# Substitutions in a minibinder against a Cnuella takakiae response regulator receiver protein

Target sequence: MLILIVDDNSTELAITDMLLKERLPGVQTLHATNGCEMLNLLDSSSASIGKLPDLILVELYLPNFDGWQAVQNLRDRPTFKELPVAFYSRTKNPKNYLLASRLNTPLFMKGDRLIDHAKSINNLVNWYSGLVTVGDLDNK

Starting binder sequence: QKLSDFSEEEQKNARLMAFNLINAVNGGSPSEEMSREEKLRIIAEQILEYIDDEELRLRVILAVAEMMPDDAEEFRKILEELQ

Here is the predicted structure of the unmutated complex.
Amino acid sequence: MLILIVDDNSTELAITDMLLKERLPGVQTLHATNGCEMLNLLDSSSASIGKLPDLILVELYLPNFDGWQAVQNLRDRPTFKELPVAFYSRTKNPKNYLLASRLNTPLFMKGDRLIDHAKSINNLVNWYSGLVTVGDLDNK
Amino acid sequence: QKLSDFSEEEQKNARLMAFNLINAVNGGSPSEEMSREEKLRIIAEQILEYIDDEELRLRVILAVAEMMPDDAEEFRKILEELQ
Repeated sequence: MLILIVDDNSTELAITDMLLKERLPGVQTLHATNGCEMLNLLDSSSASIGKLPDLILVELYLPNFDGWQAVQNLRDRPTFKELPVAFYSRTKNPKNYLLASRLNTPLFMKGDRLIDHAKSINNLVNWYSGLVTVGDLDNK
Repeated sequence: QKLSDFSEEEQKNARLMAFNLINAVNGGSPSEEMSREEKLRIIAEQILEYIDDEELRLRVILAVAEMMPDDAEEFRKILEELQ
């Protein structure tokens, strides 16, 4: 399983990476610090390696090319529009959860403590598992 | 009317909106934890304030009730109170 993490905060990126590897032993990760770097990684993977990430995690607050723009660009590209994407951010603003819905994208909160981060990562992984394992796990 | 009466795309969209509204009230630290009724009221208020389209509003209400079946009756009562 390959997950692309898009976050410009190196501490947050390291924590997210660690928690994903604890929850999903053997998961591989790619890192990008903005929407432009994200698209460059996807273009090079699509063209040369033929392997795309199974999941993209995007921080909302990124410099210059923010998470909203990053996901909009993914949705506008036929090759990438069906890639599973989730926002993973510290936002506590309820409006952002409705805005994420308009981009057909779930939003998970990072939380203030390490245990809250871990809980959110677990919920995010369970959501992703529902996408791929489908209908035989309905009541979660 | 049931959520299953709508197209698959409409159902997916409503379920995602409901899922994100529920995520919004379930986030945060334990010291800031809200009661079940407070969470339902916030979800209802967000739907009524930020979703103008009547059909979309209905689909999201149905999706929330589907995702929280034990709370569905109370949720509907709160919605009636706020309207």

The target was a response regulator receiver domain-containing protein from Cnuella takakiae, possibly a single domain of it, and the binder was an 83-residue minibinder. Binding was never measured, and every structure and outcome described here came from a model that predicts structures.

The site centred on a target helix bearing Pro94, Lys95, Tyr97, Leu98, Ser101 and Arg102, the following loop of Asn104, Thr105 and Pro106, and a strand bearing Leu107, Phe108 and Met109.

In the starting model, the binder's first helix made most of the contacts. Its Leu16 lay against the target loop, Met17 against Ser101, and Phe19 against Pro106, Phe108 and the helical Trp127. Binder Asn20 and Asn23 hydrogen-bonded to the target backbone, while Leu21 and Ala24 met target Leu98 and Tyr97, respectively. Gln46 and Tyr50 of the binder's second helix also reached the target helix, and Pro30, in a binder loop, rested on target Arg113.

## Variant 1: p.Leu16Gln and p.Ala24Gly

Combining p.Leu16Gln and p.Ala24Gly in the first helix decreased predicted affinity sharply. Leu16 had covered target Asn104, Thr105 and Pro106, and Ala24 had touched Tyr97, but the variant could not be placed reliably on the target. Glutamine made one nonpolar contact polar, while glycine removed a methyl group and tends to loosen helices. Either could have been responsible. The starting design remained the baseline.

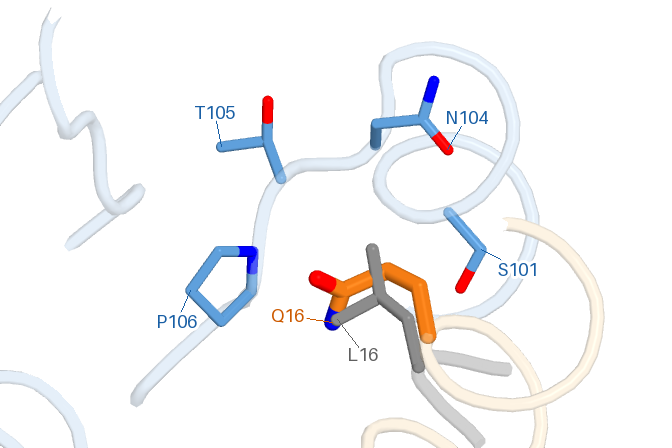
The p.Leu16Gln substitution beside target Ser101, Asn104, Thr105 and Pro106, with the old side chain in gray, the new one in orange and target residues in blue. These views use one predicted model apiece and draw its polar contacts as dashes; the discussion ignores those that don't recur across predictions.

## Variant 2: p.Asn20Arg

The calculation strongly disfavored p.Asn20Arg, and it was dropped. From the first helix, Asn20 had hydrogen-bonded to the backbone of target Tyr97, Thr105 and Leu107 and to Ser101, while nestling against Tyr97 and Pro106. With arginine, no dependable binding arrangement emerged. A short amide can both donate and accept hydrogen bonds, and the long, charged arginine side chain, which only donates, probably could not reproduce that network.

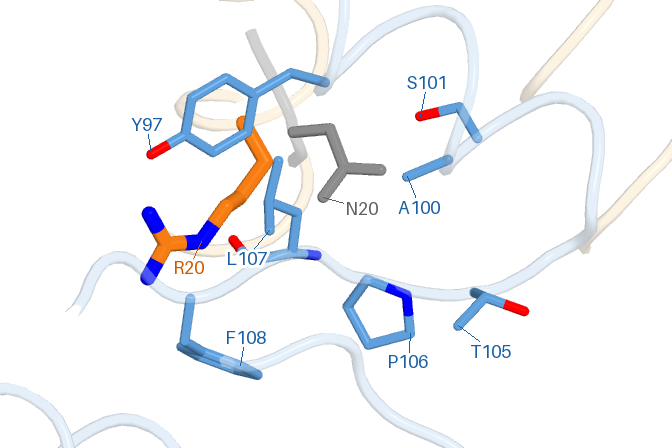
The p.Asn20Arg substitution with target Tyr97, Ser101, Thr105, Pro106 and Leu107.

## Variant 3: p.Asn20Val and p.Tyr50Gln

The variant carrying p.Asn20Val and p.Tyr50Gln was far inferior by the score and was not kept. Its position on the target was uncertain. Valine had no polar group to replace the hydrogen bonds of Asn20, and glutamine removed the second-helix ring that had lain against target Lys95 and Leu98. The previous result made position 20 a plausible cause, though the two effects were not separated.

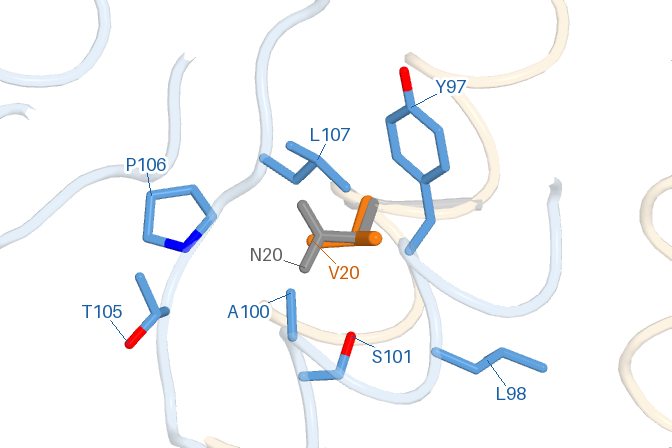
The p.Asn20Val substitution, overlaid on the earlier design's pose, near target Tyr97, Ser101, Thr105 and Leu107.

## Variant 4: p.Asn20Leu and p.Leu21Gln

Predicted affinity decreased steeply with p.Asn20Leu and p.Leu21Gln, so the baseline stood. The model found no trustworthy placement. Leucine is close to asparagine in size but would probably leave the target's backbone groups without partners, and glutamine put an amide where Leu21 had met target Leu98. The pair reversed the polar and nonpolar pattern of these neighbours, and either half could have done the damage.

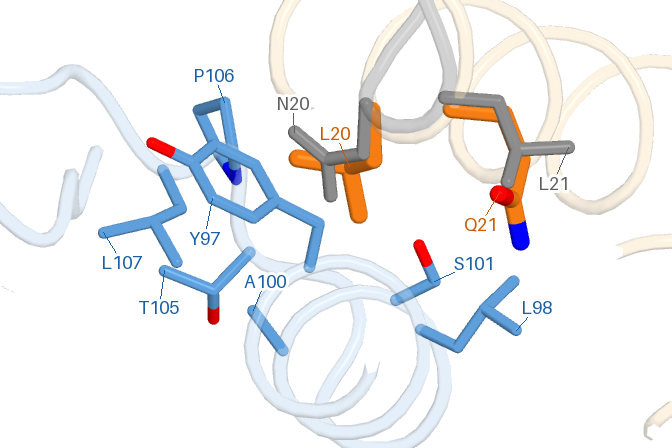
The p.Asn20Leu and p.Leu21Gln substitutions, overlaid on the earlier design's pose, near target Tyr97, Leu98, Ser101 and Leu107.

## Variant 5: p.Asn20Tyr

On its own, p.Asn20Tyr was heavily disfavored by the calculation and was discarded. Again the complex could not be modelled with confidence. Tyrosine can form hydrogen bonds, but its hydroxyl sits at the far end of a large ring. Together with the arginine result, this suggested that the space between the target's helix, loop and strand required the size and geometry of asparagine as well as its polarity.

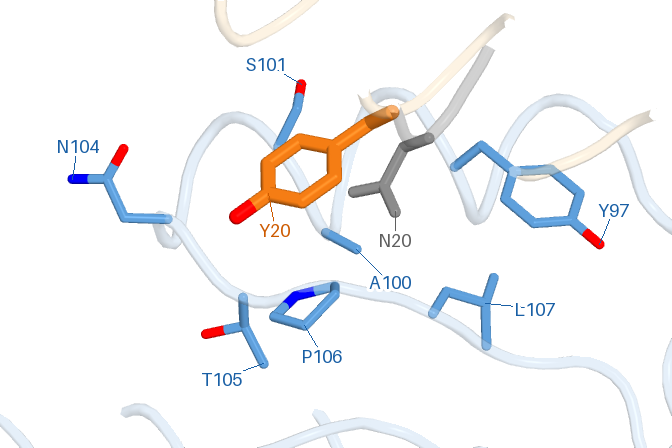
The p.Asn20Tyr substitution among target Tyr97, Ser101, Asn104, Thr105, Pro106 and Leu107.

## Variant 6: p.Tyr50Phe

With p.Tyr50Phe, predicted affinity was essentially unchanged, and the baseline kept tyrosine. Phenylalanine preserved the packing against target Lys95 and Leu98 and added Pro94, although the hydrogen bond from the binder backbone to target Arg102 disappeared. In this background, an aromatic ring seemed sufficient without the hydroxyl.

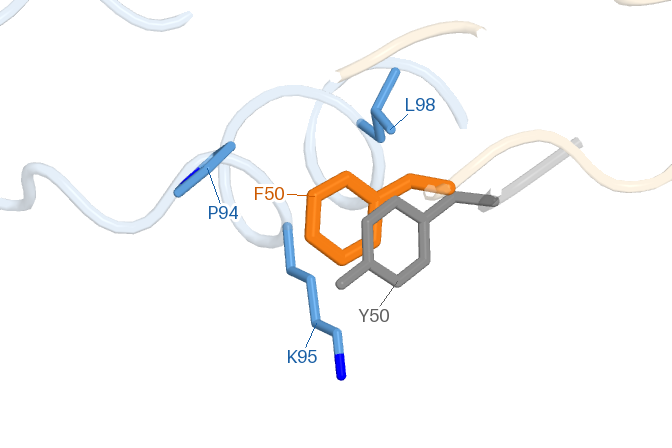
The p.Tyr50Phe substitution next to target Pro94, Lys95 and Leu98.

## Variant 7: p.Arg59Gln

Predicted affinity increased with p.Arg59Gln, and this variant became the baseline. Position 59 lay in the binder's third helix, where neither arginine nor glutamine made a persistent contact with the target. The substitution removed a positive charge, but the contacts did not explain the gain.

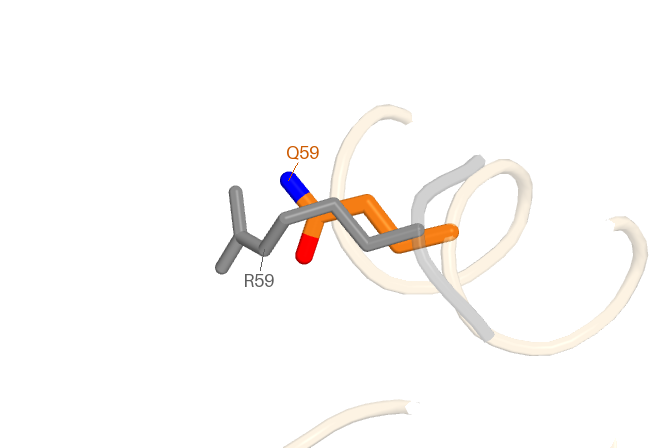
The p.Arg59Gln substitution, with no target residue near enough to be drawn.

## Variant 8: p.Leu16Phe

The p.Leu16Phe variant was far inferior to the new baseline by the score and was set aside. Leucine had fitted against target Ser101, Asn104, Thr105 and Pro106, whereas phenylalanine left the binder without a reliable placement. Since both are hydrophobic, shape was the likelier problem, as a broad, rigid ring may not fit against this loop.

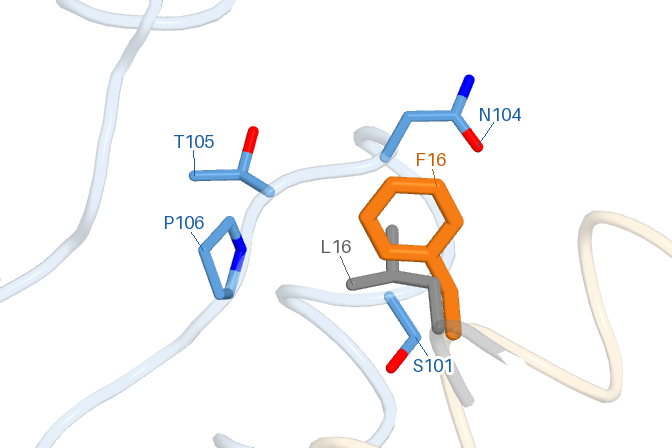
The p.Leu16Phe substitution facing target Ser101, Asn104, Thr105 and Pro106.

## Variant 9: p.Gly27Leu

Introducing p.Gly27Leu caused a large decrease in predicted affinity, so glycine stayed. In the loop after the binder's first helix, Gly27 had only grazed target Met109, and leucine made fuller contact with it. That added packing did not account for the loss. One possibility was that the loop needed backbone angles that glycine adopts more easily than other residues.

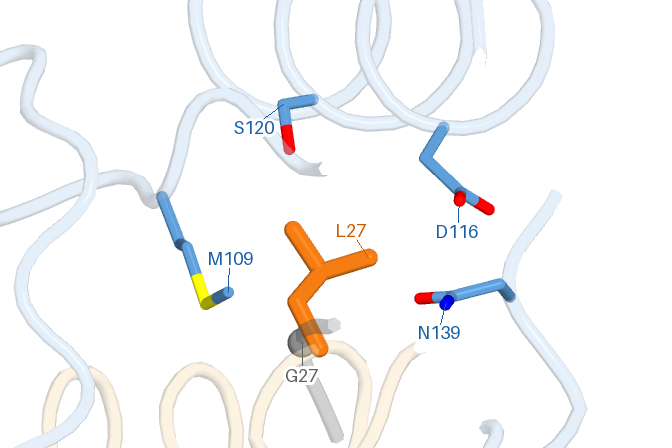
The p.Gly27Leu substitution with target Met109, Asp116, Ser120 and Asn139.

## Variant 10: p.Leu21Val

The calculation disfavored p.Leu21Val by a wide margin, and leucine was retained. Both side chains touched target Leu98, so no lost partner explained the result. Valine is shorter and branches next to the backbone, which may have loosened the packing or made the first helix less stable.

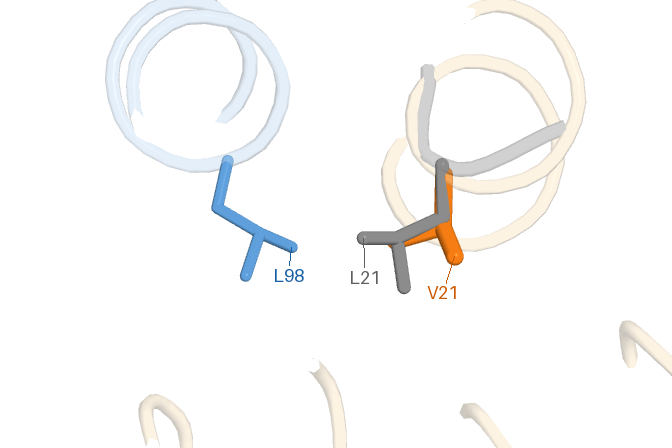
The p.Leu21Val substitution opposite target Leu98.

## Variant 11: p.Ala24Tyr

The p.Ala24Tyr variant was superior by the score, and the substitution joined p.Arg59Gln in the baseline. In the preceding baseline, alanine had touched target Pro94 and Tyr97. Tyrosine kept both and extended to Lys92 and Met109, while neighbouring binder Asn23 moved its packing from target Tyr97 to Phe108. The ring probably helped by covering a largely nonpolar surface that a methyl group could not span.

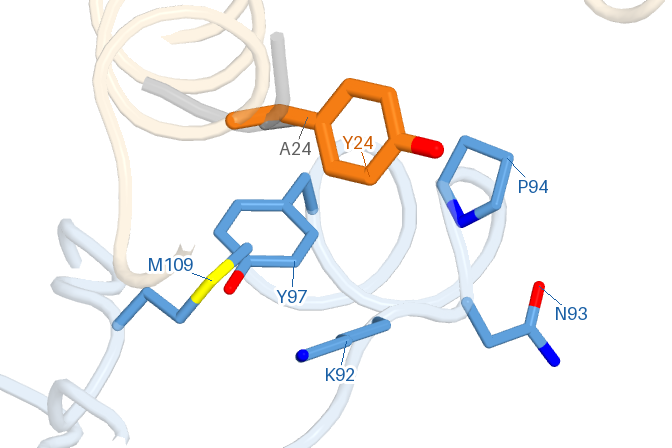
The p.Ala24Tyr substitution among target Lys92, Asn93, Pro94, Tyr97 and Met109.

## Variant 12: p.Leu16Lys and p.Leu21Phe

Together, p.Leu16Lys and p.Leu21Phe greatly decreased predicted affinity, and neither was carried forward. Lys16 still touched target Asn104 but lost Ser101, Thr105 and Pro106. Phe21 lost target Leu98 and found no lasting replacement, while binder Asn23 regained its packing against Tyr97. Both substituted positions gave up contacts, so both may have contributed.

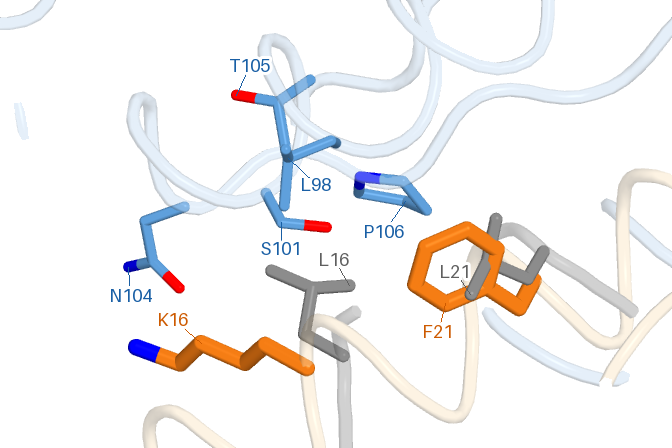
The p.Leu16Lys and p.Leu21Phe substitutions with target Leu98, Ser101, Asn104, Thr105 and Pro106.

## Variant 13: p.Lys12Glu

The calculation was about neutral toward p.Lys12Glu, and the baseline did not change. Lys12, in the first helix, had only brushed target Asn104, and glutamate made no consistent contact. The charge reversal was probably tolerated because it lay at the rim of the interface.

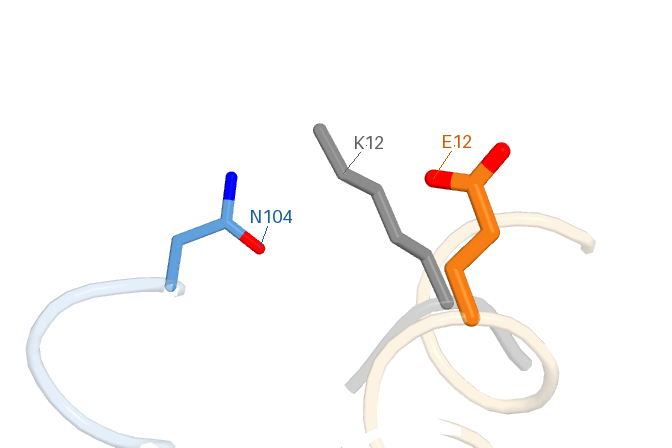
The p.Lys12Glu substitution near target Asn104.

## Variant 14: p.Tyr24Glu

A large decrease in predicted affinity followed p.Tyr24Glu, so tyrosine was kept. Glutamate retained contact with target Tyr97 but lost Lys92, Pro94 and Met109, and it formed no salt bridge with the lysine. This supported the inference that the patch suited a broad ring better than a carboxylate, which is costly to remove from water.

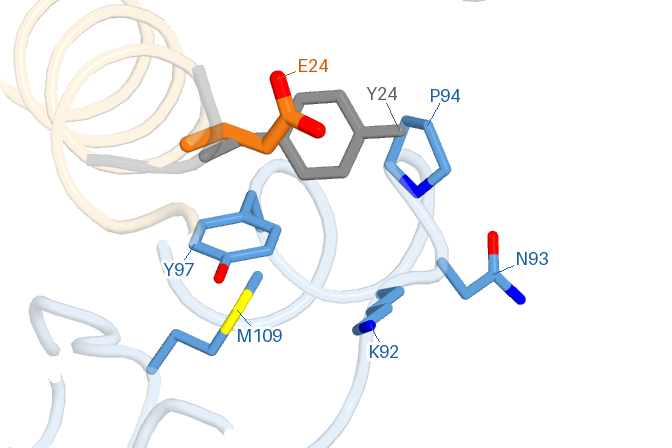
The p.Tyr24Glu substitution beside target Lys92, Asn93, Pro94, Tyr97 and Met109.

## Variant 15: p.Pro30Asn

The p.Pro30Asn variant was roughly level with the baseline by the score and was not adopted. Pro30 no longer had a stable target contact in this baseline, and asparagine made none either. Elsewhere, target Asp138 gained a hydrogen bond from binder Ser31 and a salt bridge with binder Lys39. These brought no clear benefit, perhaps because water competes well for such polar groups.

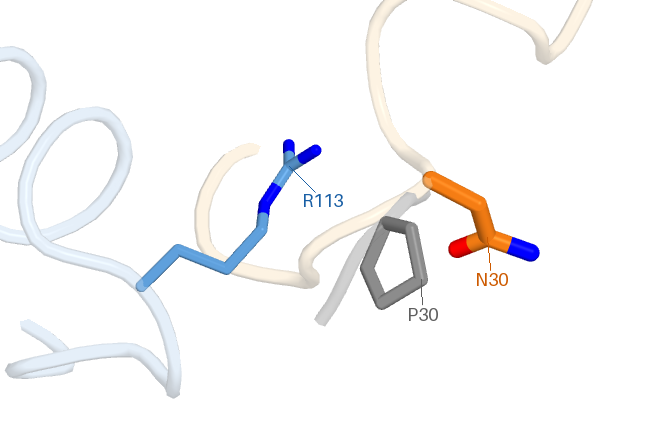
The p.Pro30Asn substitution near target Arg113.

## Variant 16: p.Ile22Lys and p.Pro30Asp

The pair p.Ile22Lys and p.Pro30Asp was favored by the calculation, and both entered the baseline. Neither position 22 in the first helix nor position 30 in the loop held a regular target contact, before or after. The binder did shift on the target, bringing Ile42 of its second helix against Pro94. Meanwhile, binder Leu16 lost its packing with target Thr105, Tyr24 with Lys92, and Tyr50 with Leu98.

Asp30 might have complemented the charge of target Arg113 at a distance, but no salt bridge appeared. The contacts gave no clear explanation, and neither substitution could be credited alone.

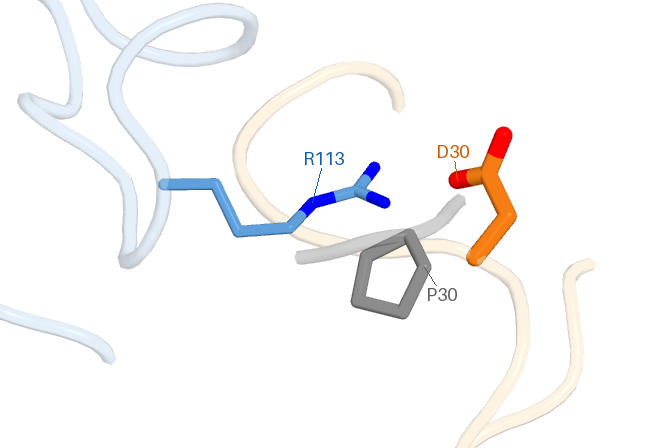
The p.Pro30Asp substitution with target Arg113.

## Variant 17: p.Glu32Tyr

Predicted affinity stayed about the same with p.Glu32Tyr, and glutamate was retained. Neither side chain at this binder loop position engaged the target consistently, so the added ring presumably had no surface to cover.

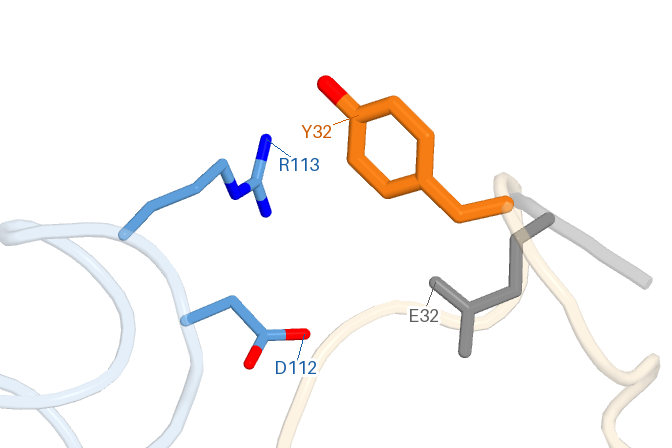
The p.Glu32Tyr substitution near target Asp112 and Arg113.

## The resulting design

Variant 16 was the best design overall, carrying p.Ile22Lys, p.Ala24Tyr, p.Pro30Asp and p.Arg59Gln. It was far superior to the starting design by the score, and its interface was predicted with confidence.

Final binder sequence: QKLSDFSEEEQKNARLMAFNLKNYVNGGSDSEEMSREEKLRIIAEQILEYIDDEELRLQVILAVAEMMPDDAEEFRKILEELQ

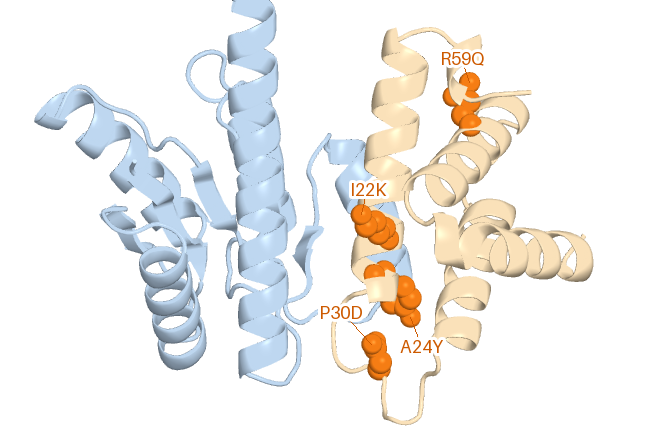
The whole final complex, with the target in pale blue, the binder in pale orange and the side chains that differ from the start as orange spheres.

## What the predictions favored at this site

The predictions favored a binder helix with a small polar residue surrounded by well-fitted nonpolar ones. At its centre, Asn20 hydrogen-bonded to target Ser101 and to the backbone of Tyr97, Thr105 and Leu107, and Asn23 added another bond to the Leu107 backbone. Leucine was preferred at position 16, against target Ser101, Asn104 and Pro106, and at position 21, against Leu98. At position 24, tyrosine over target Pro94 and Tyr97 was favored above alanine or glutamate.

Binder Met17, Phe19, Ile42 and Ile51 supplied further nonpolar packing, Gln46 bonded to the backbone of target Lys95, and the backbone of Asn26 bonded to target Lys119. Like Asn23, these were never varied, so their preferences remained untested. Position 50, beside target Lys95, accepted either tyrosine or phenylalanine when tested. Gln59 and the Lys22 and Asp30 pair were favored without steady contacts, while positions 12 and 32 tolerated the changes tried.

The calculations argued against replacing Asn20, since every variant that did so fared much worse. They also strongly disfavored phenylalanine at 16, valine at 21, glutamate at 24 and leucine in place of Gly27. The pattern they favored was asparagine at 20, leucines at 16 and 21, an aromatic ring at 24 and glycine in the loop just beyond.